A binder for this site on ribonuclease H from Cyanobacteriota has two kinds of chemistry to satisfy. Tryptophan and tyrosine rings offer a largely nonpolar surface, while the helices and loops around them carry lysines, an arginine, a glutamate and other polar groups that need either water or a partner.

Target sequence: MPAFSDIDSIYTDGACSGNPGPGGWGSVIYFKDGSCHEIGGFVPQTTNNRMELQAAIAILELLQDQPLPKTIPLYTDSEYVKNGITKWLAGWKRKGWKTAKGKAVLNQDLWQQLDQLNDATIDWRYIRAHGGHEGNERCDQIARAFSQYQTPDLHQITPSTMPDSPEVNQHPPDHAEHPASESRISHLQDLVETLEIADHIAKEGYLISSSELADLMAVHANAVTSRGDEWVWRNWLISRVRREGNQILWQLERLNS

Starting minibinder, 63 residues: MLTPSEAEEIVEEAYEAFGGAKAGEVSLSEFRLFLRAYGYAEDLTPEEIEELYRQYEEYARRQ

Predicted starting complex, target first:
Amino acid sequence: MPAFSDIDSIYTDGACSGNPGPGGWGSVIYFKDGSCHEIGGFVPQTTNNRMELQAAIAILELLQDQPLPKTIPLYTDSEYVKNGITKWLAGWKRKGWKTAKGKAVLNQDLWQQLDQLNDATIDWRYIRAHGGHEGNERCDQIARAFSQYQTPDLHQITPSTMPDSPEVNQHPPDHAEHPASESRISHLQDLVETLEIADHIAKEGYLISSSELADLMAVHANAVTSRGDEWVWRNWLISRVRREGNQILWQLERLNS
Amino acid sequence: MLTPSEAEEIVEEAYEAFGGAKAGEVSLSEFRLFLRAYGYAEDLTPEEIEELYRQYEEYARRQ
Repeated sequence: MPAFSDIDSIYTDGACSGNPGPGGWGSVIYFKDGSCHEIGGFVPQTTNNRMELQAAIAILELLQDQPLPKTIPLYTDSEYVKNGITKWLAGWKRKGWKTAKGKAVLNQDLWQQLDQLNDATIDWRYIRAHGGHEGNERCDQIARAFSQYQTPDLHQITPSTMPDSPEVNQHPPDHAEHPASESRISHLQDLVETLEIADHIAKEGYLISSSELADLMAVHANAVTSRGDEWVWRNWLISRVRREGNQILWQLERLNS
Repeated sequence: MLTPSEAEEIVEEAYEAFGGAKAGEVSLSEFRLFLRAYGYAEDLTPEEIEELYRQYEEYARRQ
């Protein structure tokens, strides 16, 4: 894998087979030598706008704690993401993520995550869909394949220093291998069990530690503890409730979007 | 049903959200996206949305 300091550009895209409905997201890093690293995931019940945000969040999480170039162009065809990043985010933070009616800003969970990951290194660029950008077309292919219950072949390089992705549904396996039919069924069973566990925790109002939450998400605890006070994972808003000893306790709340 | 006071608050919030954009610089499509992003769209009829947009444009013109 080329070093992350050799990143040339990033593309992101989301798709949803209904709105709401099964969704997918795809993101691609292009390196200066022409190589690439592709990620993506499936979300069973979501919206197009949430998938656009997930694509950006997932790829930016890979960049955490890495040596980066001074500027990384990140391309999106989402006016929703463009307007949020360039116009709305500052006001949402200033007003405590509440609208004039006192309701939480829609998709606050994902916007908070994106805000935590965003910094001056990221040069957000808007492009029109179907405008001839190969990276955008590739991300669209990845996102749509996932939204249609397919597992696209992703070009992934196993880096020695790259952090694990926090998105469990990037693809059934965490690496670029084709599942056997029994392996694919087993991964779907694991997915269902994970979602049922998360939903049960949310319904009962259980509080769980950062390490327990990381286990649920299949990520390192660092990917959990580095987040802000509220953020989304899949269909749940995850919020920091309190500290007990050396542990942060988190709450999950089911989202409707 | 949206009260005049609630409409005014939403209009003012839109003006701030768009950075004080001049009248005509925000399309109805962008305004609908604002309402969706801020969670207002679920509670509004299409007729209320169009009326809010007209009020928004008038508010922006006065600034």

The binder meets the site with two helices and a loop, and each step tries a mutation on the running best. All structures and binding effects described here are inferred by computation, and none is measured.

## Step 1: Phe18→Met

Phe18, in the binder's first helix, only grazes the target's Lys87 and Trp88. The Phe18→Met variant is predicted to engage the target about as strongly as the starting design does. Methionine finds no lasting contact, which suggests that exchanging one hydrophobic side chain for another costs little at this marginal contact. The starting design remains the running best.

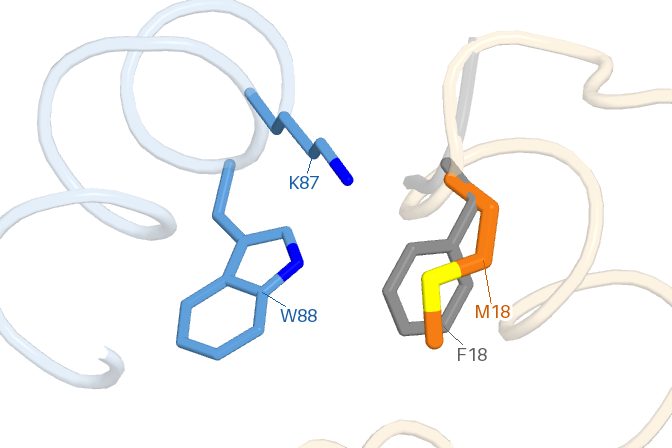
Phe18→Met beside target Lys87 and Trp88, with the old side chain in gray, the new one in orange and target residues in blue. In every panel, a dashed line is a polar contact in that particular model; the text follows the consensus of the predictions, so the two can differ.

## Step 2: Arg36→Glu

Arg36, in the binder's second helix, brushes the target's Leu106. Incorporating Arg36→Glu is predicted to boost affinity greatly, and the variant becomes the running best.

Glu36 makes only glancing contact with target Asn49 and Leu106. Elsewhere, binder Leu33 and Ala37 lose their packing against target Trp88 and Tyr80, respectively, and binder Glu30 comes near the like-charged target Glu79. These contacts do not explain the gain. One possibility is that replacing a positive charge with a negative one suits a lysine-rich site.

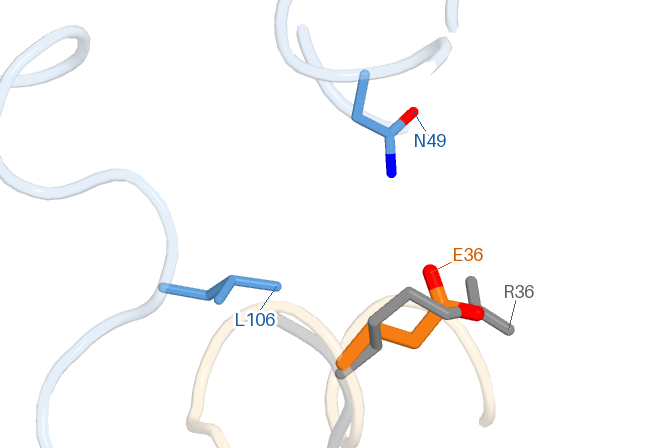
Arg36→Glu with target Asn49 and Leu106.

## Step 3: Ala37→Phe

Ala37, in the binder's second helix, rests against target Trp88 and Trp92, and its backbone hydrogen-bonds to that of target Leu106. Under Ala37→Phe, computed affinity goes down sharply. The variant cannot be placed on the target with confidence, so its contacts are unknown. A phenyl ring probably cannot fit where the helix approaches so closely, and alanine stays.

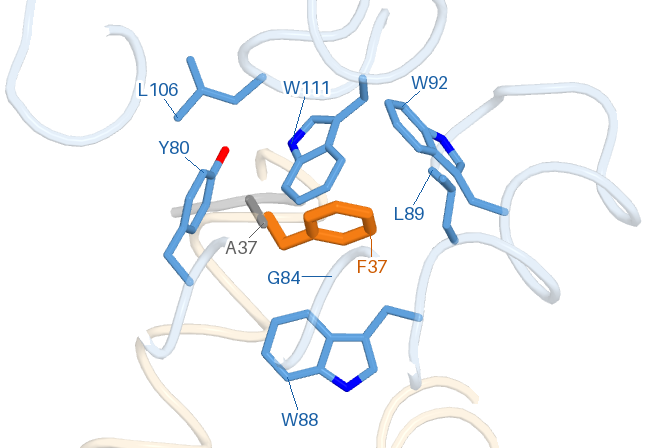
Ala37→Phe among target residues including Tyr80, Trp88, Trp92 and Leu106.

## Step 4: Phe18→Arg

In the running best, binder Phe18 now lies against target Lys87 and Trp88. With Phe18→Arg, the binder is expected to bind far less tightly. No reliable bound arrangement emerges. Unlike methionine, arginine gives up hydrophobic character and brings a positive charge toward the target's lysine, either of which could be responsible. Phe18 is retained.

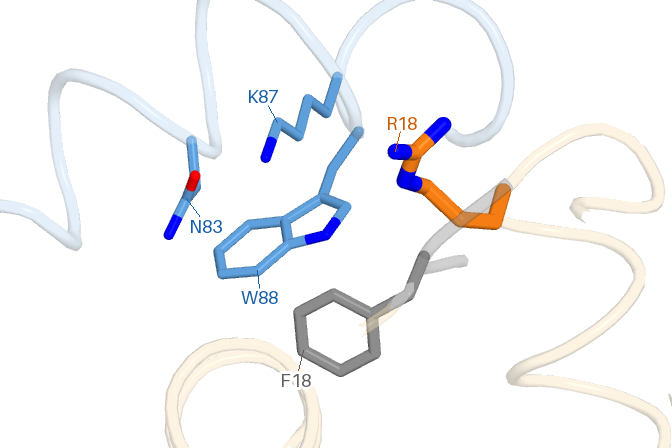
Phe18→Arg with target Asn83, Lys87 and Trp88.

## Step 5: Tyr38→Trp

Tyr38, in the binder's second helix, contacts target Trp88, Trp92 and Thr99 and hydrogen-bonds to Trp92. The Tyr38→Trp variant is modelled as engaging the target about as strongly as the running best does.

Tryptophan keeps the packing without the hydrogen bond. Binder Ala37 regains target Tyr80, while binder Glu6 loses a salt bridge to target Lys101 and binder Tyr40 loses a hydrogen bond to target Thr99. The larger ring seems to offer no net benefit and is not carried forward.

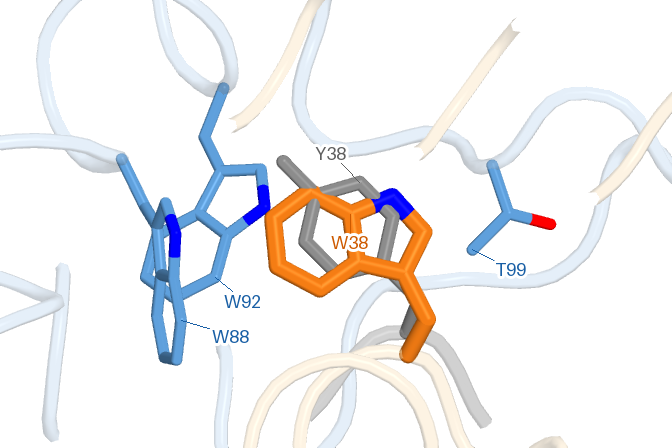
Tyr38→Trp with target Trp88, Trp92 and Thr99.

## Step 6: Glu16→Phe

Glu16, in the binder's first helix, forms a salt bridge with target Lys95. Incorporating Glu16→Phe is predicted to reduce affinity. Phenylalanine makes no persistent contact with the target. The missing bridge need not be the cause, since a bulky nonpolar ring may simply be ill suited to these charged surroundings. Glu16 stays.

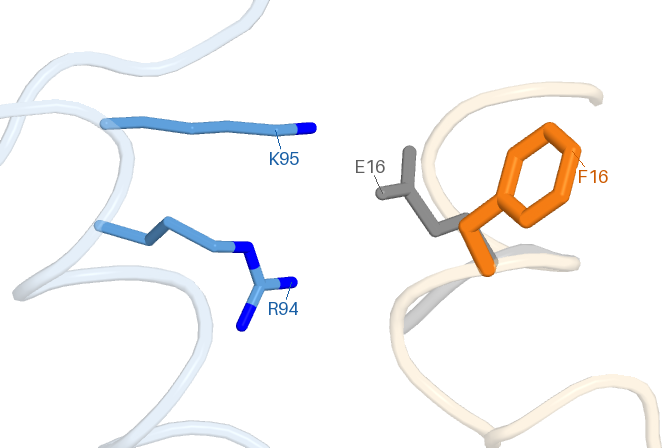
Glu16→Phe near target Arg94 and Lys95.

## Step 7: Glu13→Gly

Glu13, in the binder's first helix, lies against the target loop at Thr99 and Ala100 and hydrogen-bonds to the Ala100 backbone. Under Glu13→Gly, predicted affinity falls steeply. Glycine has no stable hold on the loop, and binder Tyr40 also loses its hydrogen bond to target Thr99. The mutation probably removes an anchor and may loosen the helix too, so it is dropped.

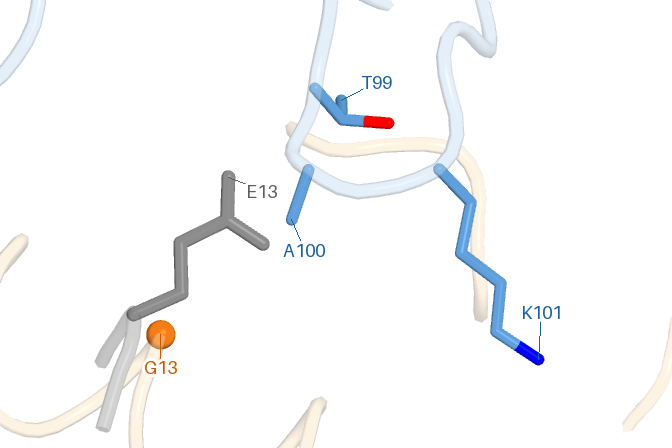
Glu13→Gly beside target Thr99, Ala100 and Lys101.

## Step 8: Ala17→Gly

Ala17, in the binder's first helix, lightly touches target Lys87 and Trp88. With Ala17→Gly, the binder is expected to bind about as tightly. Glycine keeps the same faint contacts, so the methyl group apparently contributes little. The running best is unchanged.

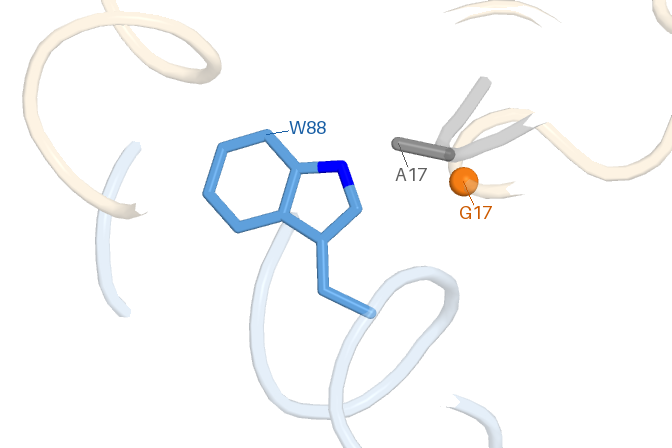
Ala17→Gly near target Trp88.

## Step 9: Ser5→Glu

Ser5, early in the binder's first helix, has no sustained contact with the target. The Ser5→Glu variant is predicted to engage about as strongly as the running best. Glu5 likewise finds no partner, although binder Glu36 gains a hydrogen bond to target Asn49. The added charge is probably too remote to matter, and serine stays.

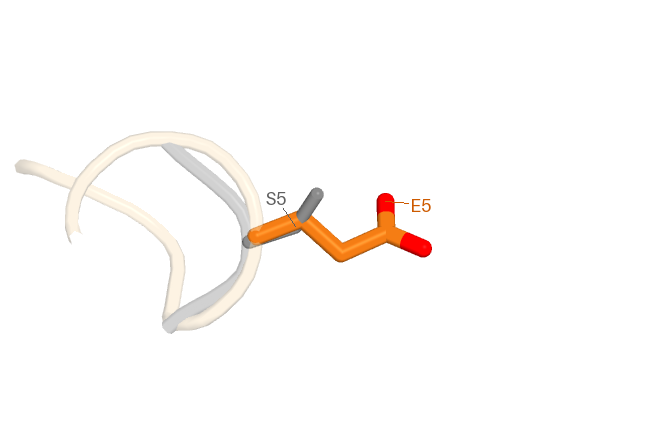
Ser5→Glu, with no target residue near enough to draw.

## Step 10: Leu33→Ala

Leu33, in the binder's second helix, sits against target Glu79 and Tyr80. Incorporating Leu33→Ala boosts computed affinity, giving a new running best.

Alanine keeps the contact with target Tyr80. Binder Glu30 now meets target Glu79 and hydrogen-bonds to target Asn83, while binder Glu36 hydrogen-bonds to target Asn49. The smaller side chain plausibly lets the helix settle so that its polar neighbours reach their partners.

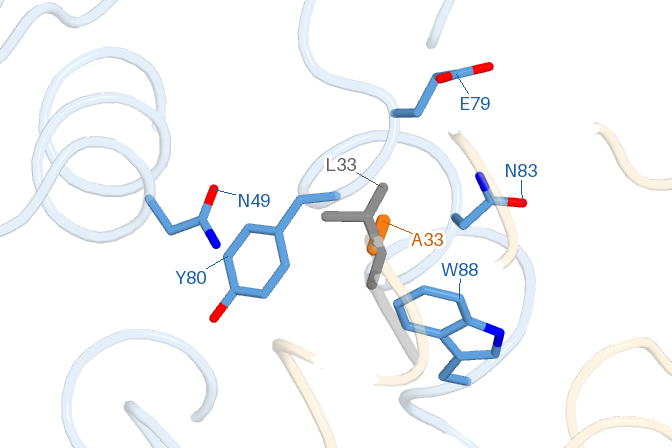
Leu33→Ala with target Asn49, Glu79, Tyr80, Asn83 and Trp88.

## Step 11: Glu13→Asp

Binder Glu13 still touches target Thr99 and Ala100 and hydrogen-bonds to the latter's backbone. Under Glu13→Asp, modelled affinity goes down by a wide margin.

Aspartate only skims target Ala100, and the hydrogen bond is gone. New hydrogen bonds involving backbone, from binder Ala17 to target Trp88 and binder Glu30 to target Glu79, do not compensate. Because aspartate has the same charge but is one methylene shorter, reach appears to be decisive. Glu13 is kept.

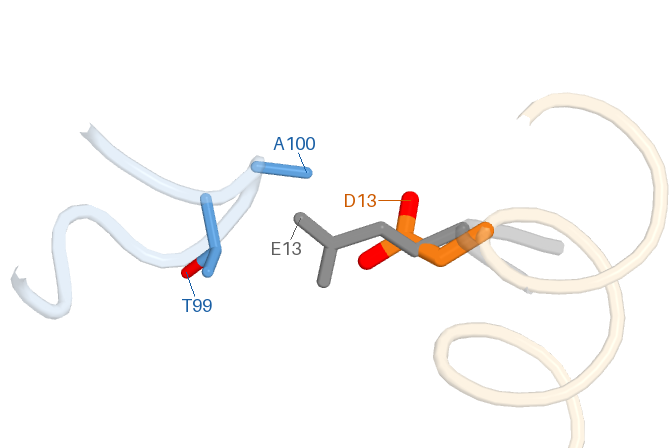
Glu13→Asp beside target Thr99 and Ala100.

## Step 12: Glu13→Lys

Lysine replaces the same binder glutamate, which contacts target Thr99 and Ala100. With Glu13→Lys, the binder is expected to bind much less tightly.

Lys13 loses the loop contacts and sits near the positive target Lys95. The backbone hydrogen bonds of step 11 appear again, binder Glu9 replaces Tyr40 against target Lys101, and binder Glu30 loses its bond to target Asn83. Length alone seems insufficient: lysine cannot accept a hydrogen bond as glutamate does, and it probably adds repulsion. The mutation is discarded.

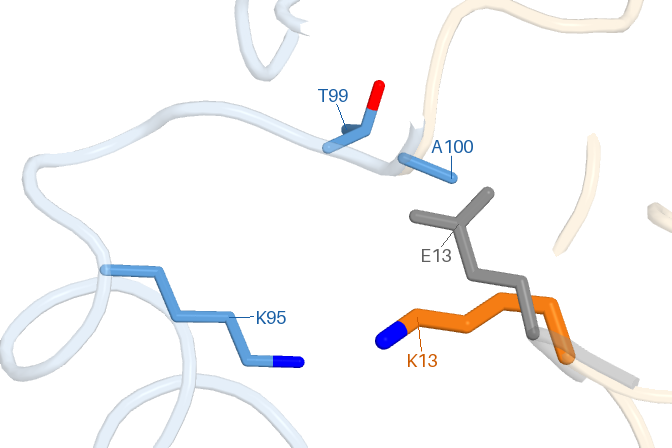
Glu13→Lys with target Lys95, Thr99 and Ala100.

## Step 13: Phe34→Lys

Phe34, in the binder's second helix, presses against target Trp88. The Phe34→Lys variant is predicted to engage far less strongly than the running best. Its position on the target is too uncertain to assign contacts. A charged chain probably covers the tryptophan poorly and may also disturb the binder's own packing. Phe34 remains.

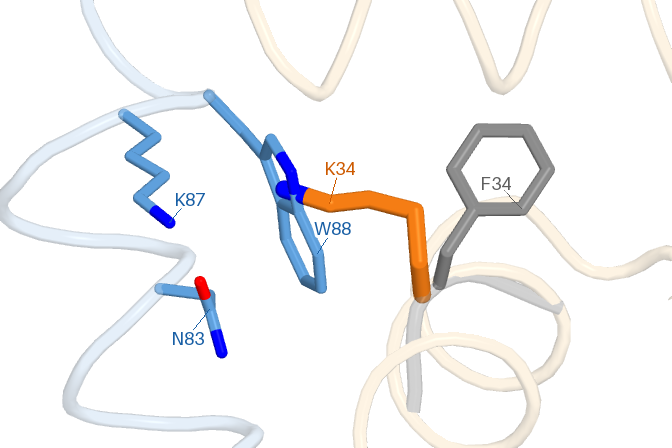
Phe34→Lys laid onto the earlier design's pose, with target Asn83, Lys87 and Trp88.

## Step 14: Glu30→Asp

Glu30, in the binder's second helix, forms a salt bridge with target Lys87, hydrogen-bonds to target Asn83 and touches the like-charged target Glu79. Incorporating Glu30→Asp is not expected to alter affinity appreciably.

Aspartate keeps the Asn83 bond and pairs with target Lys82 instead, while binder Ser29 comes against target Glu79. Nearby alternative partners may explain why shortening is tolerated here. The running best keeps Glu30.

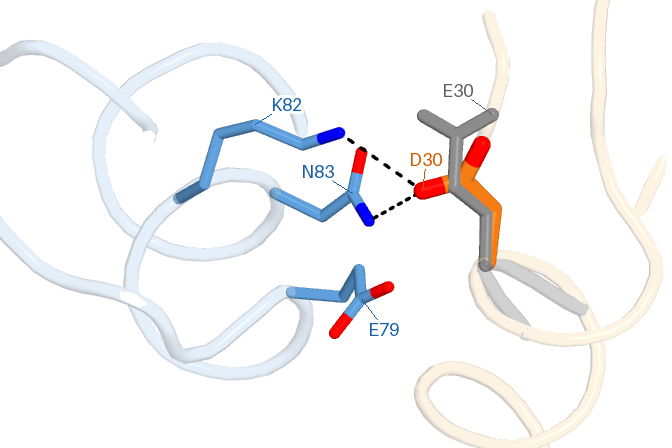
Glu30→Asp with target Glu79, Lys82 and Asn83, the old binder laid onto the new pose.

## Step 15: Glu16→Lys

This mutation reverses the charge of binder Glu16, the salt-bridge partner of target Lys95. Under Glu16→Lys, predicted affinity holds roughly steady. Lysine makes no lasting target contact, so the bridge looks dispensable. The loss with phenylalanine more likely reflects a preference for a flexible, polar side chain. The running best stands.

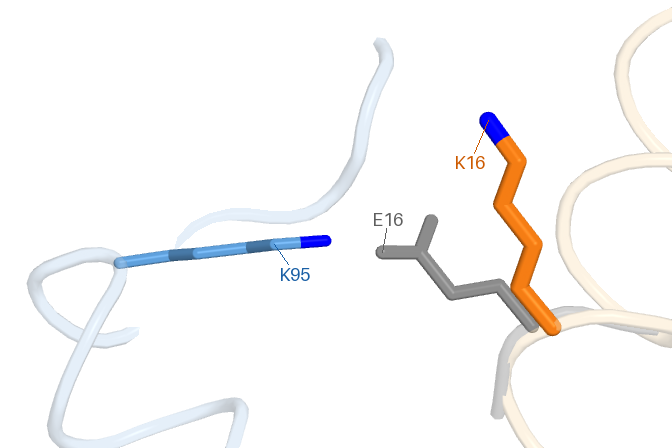
Glu16→Lys near target Lys95.

## Step 16: Glu30→Gln

Binder Glu30, in contact with target Glu79, Asn83 and Lys87, becomes a neutral amide. With Glu30→Gln, the binder is expected to bind about as tightly. Glutamine preserves the Glu79 packing and the Asn83 hydrogen bond. Attraction to Lys87 and repulsion from Glu79 disappear together and may cancel. The mutation is not adopted.

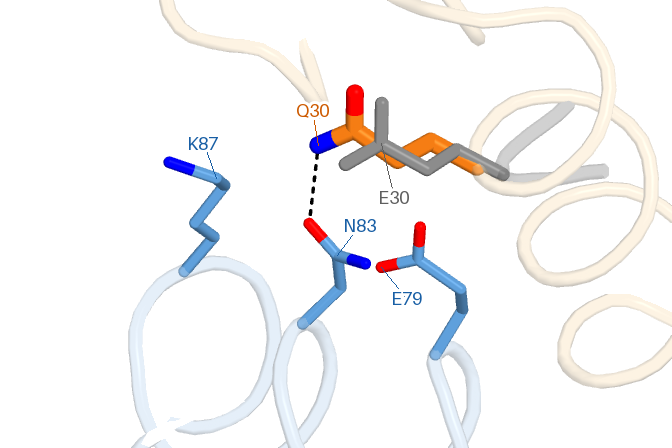
Glu30→Gln with target Glu79, Asn83 and Lys87.

## Step 17: Ala37→Leu

Binder Ala37 now nestles among target Tyr80, Trp88 and Trp92, keeping its backbone hydrogen bond to target Leu106. The Ala37→Leu variant is computed to engage much less strongly than the running best. As with phenylalanine, no dependable pose is found. Even a nonaromatic hydrophobic replacement seems too bulky for this space, and alanine is retained.

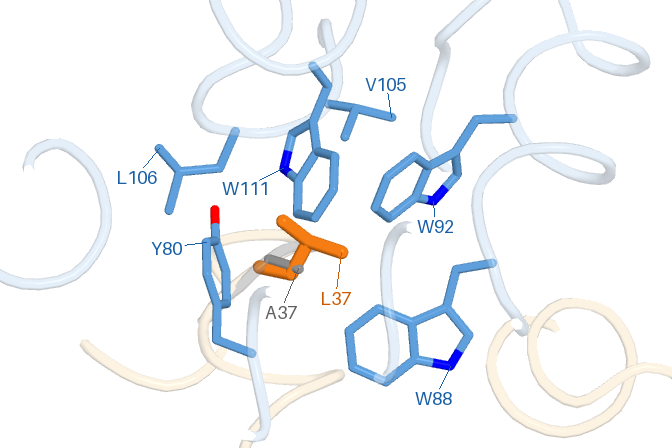
Ala37→Leu among target residues including Tyr80, Trp88, Trp92 and Leu106.

## Step 18: Tyr38→Gln

Binder Tyr38 still lies against target Trp88, Trp92 and Thr99, with a hydrogen bond to Trp92. Incorporating Tyr38→Gln is predicted to boost affinity, and the mutation is carried forward.

Glutamine gives up the tryptophan packing but keeps the Trp92 hydrogen bond and the Thr99 contact. Binder Glu9 gains contact with target Ala100, and binder Tyr40 packs against target Thr99 as binder Glu13 ceases to. A slimmer side chain that can still hydrogen-bond may allow a better fit against the target loop.

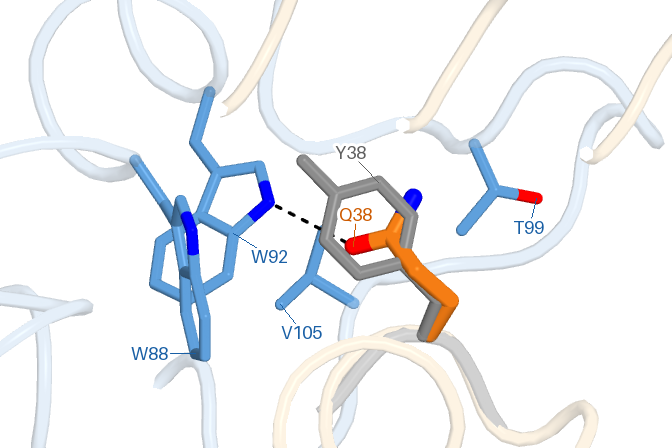
Tyr38→Gln with target Trp88, Trp92, Thr99 and Val105.

## The resulting design

The best design overall is Leu33→Ala/Arg36→Glu/Tyr38→Gln. It is predicted to bind far better than the start, and its interface is modelled with confidence.

Final sequence: MLTPSEAEEIVEEAYEAFGGAKAGEVSLSEFRAFLEAQGYAEDLTPEEIEELYRQYEEYARRQ

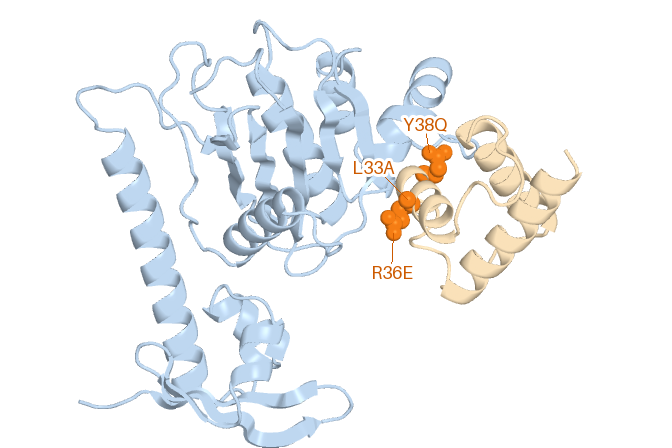
The final complex, with the target in pale blue, the binder in pale orange and the side chains of Leu33→Ala/Arg36→Glu/Tyr38→Gln as orange spheres.

The predictions favor small side chains where the binder's second helix meets the target's rings: Ala33 against target Tyr80, and Ala37 among target Tyr80, Trp88 and Trp92, with its backbone bonded to target Leu106. Hydrophobic cover for target Trp88 comes from binder Phe18 and Phe34.

Around that centre, they favor well-placed polar groups. Binder Glu13 appears to need both its length and its hydrogen-bond acceptor to hold the target's Ala100 backbone. Glutamate is preferred to arginine at binder position 36, near target Asn49, and glutamine to tyrosine at position 38, beside target Trp92. Binder position 30 accepts glutamate, aspartate or glutamine, all of which bond to target Asn83, and position 16 accepts either charge.

The predictions argue against bulk at binder position 37, positive charge at 13, 18 or 34, a shorter side chain at 13, and phenylalanine at 16.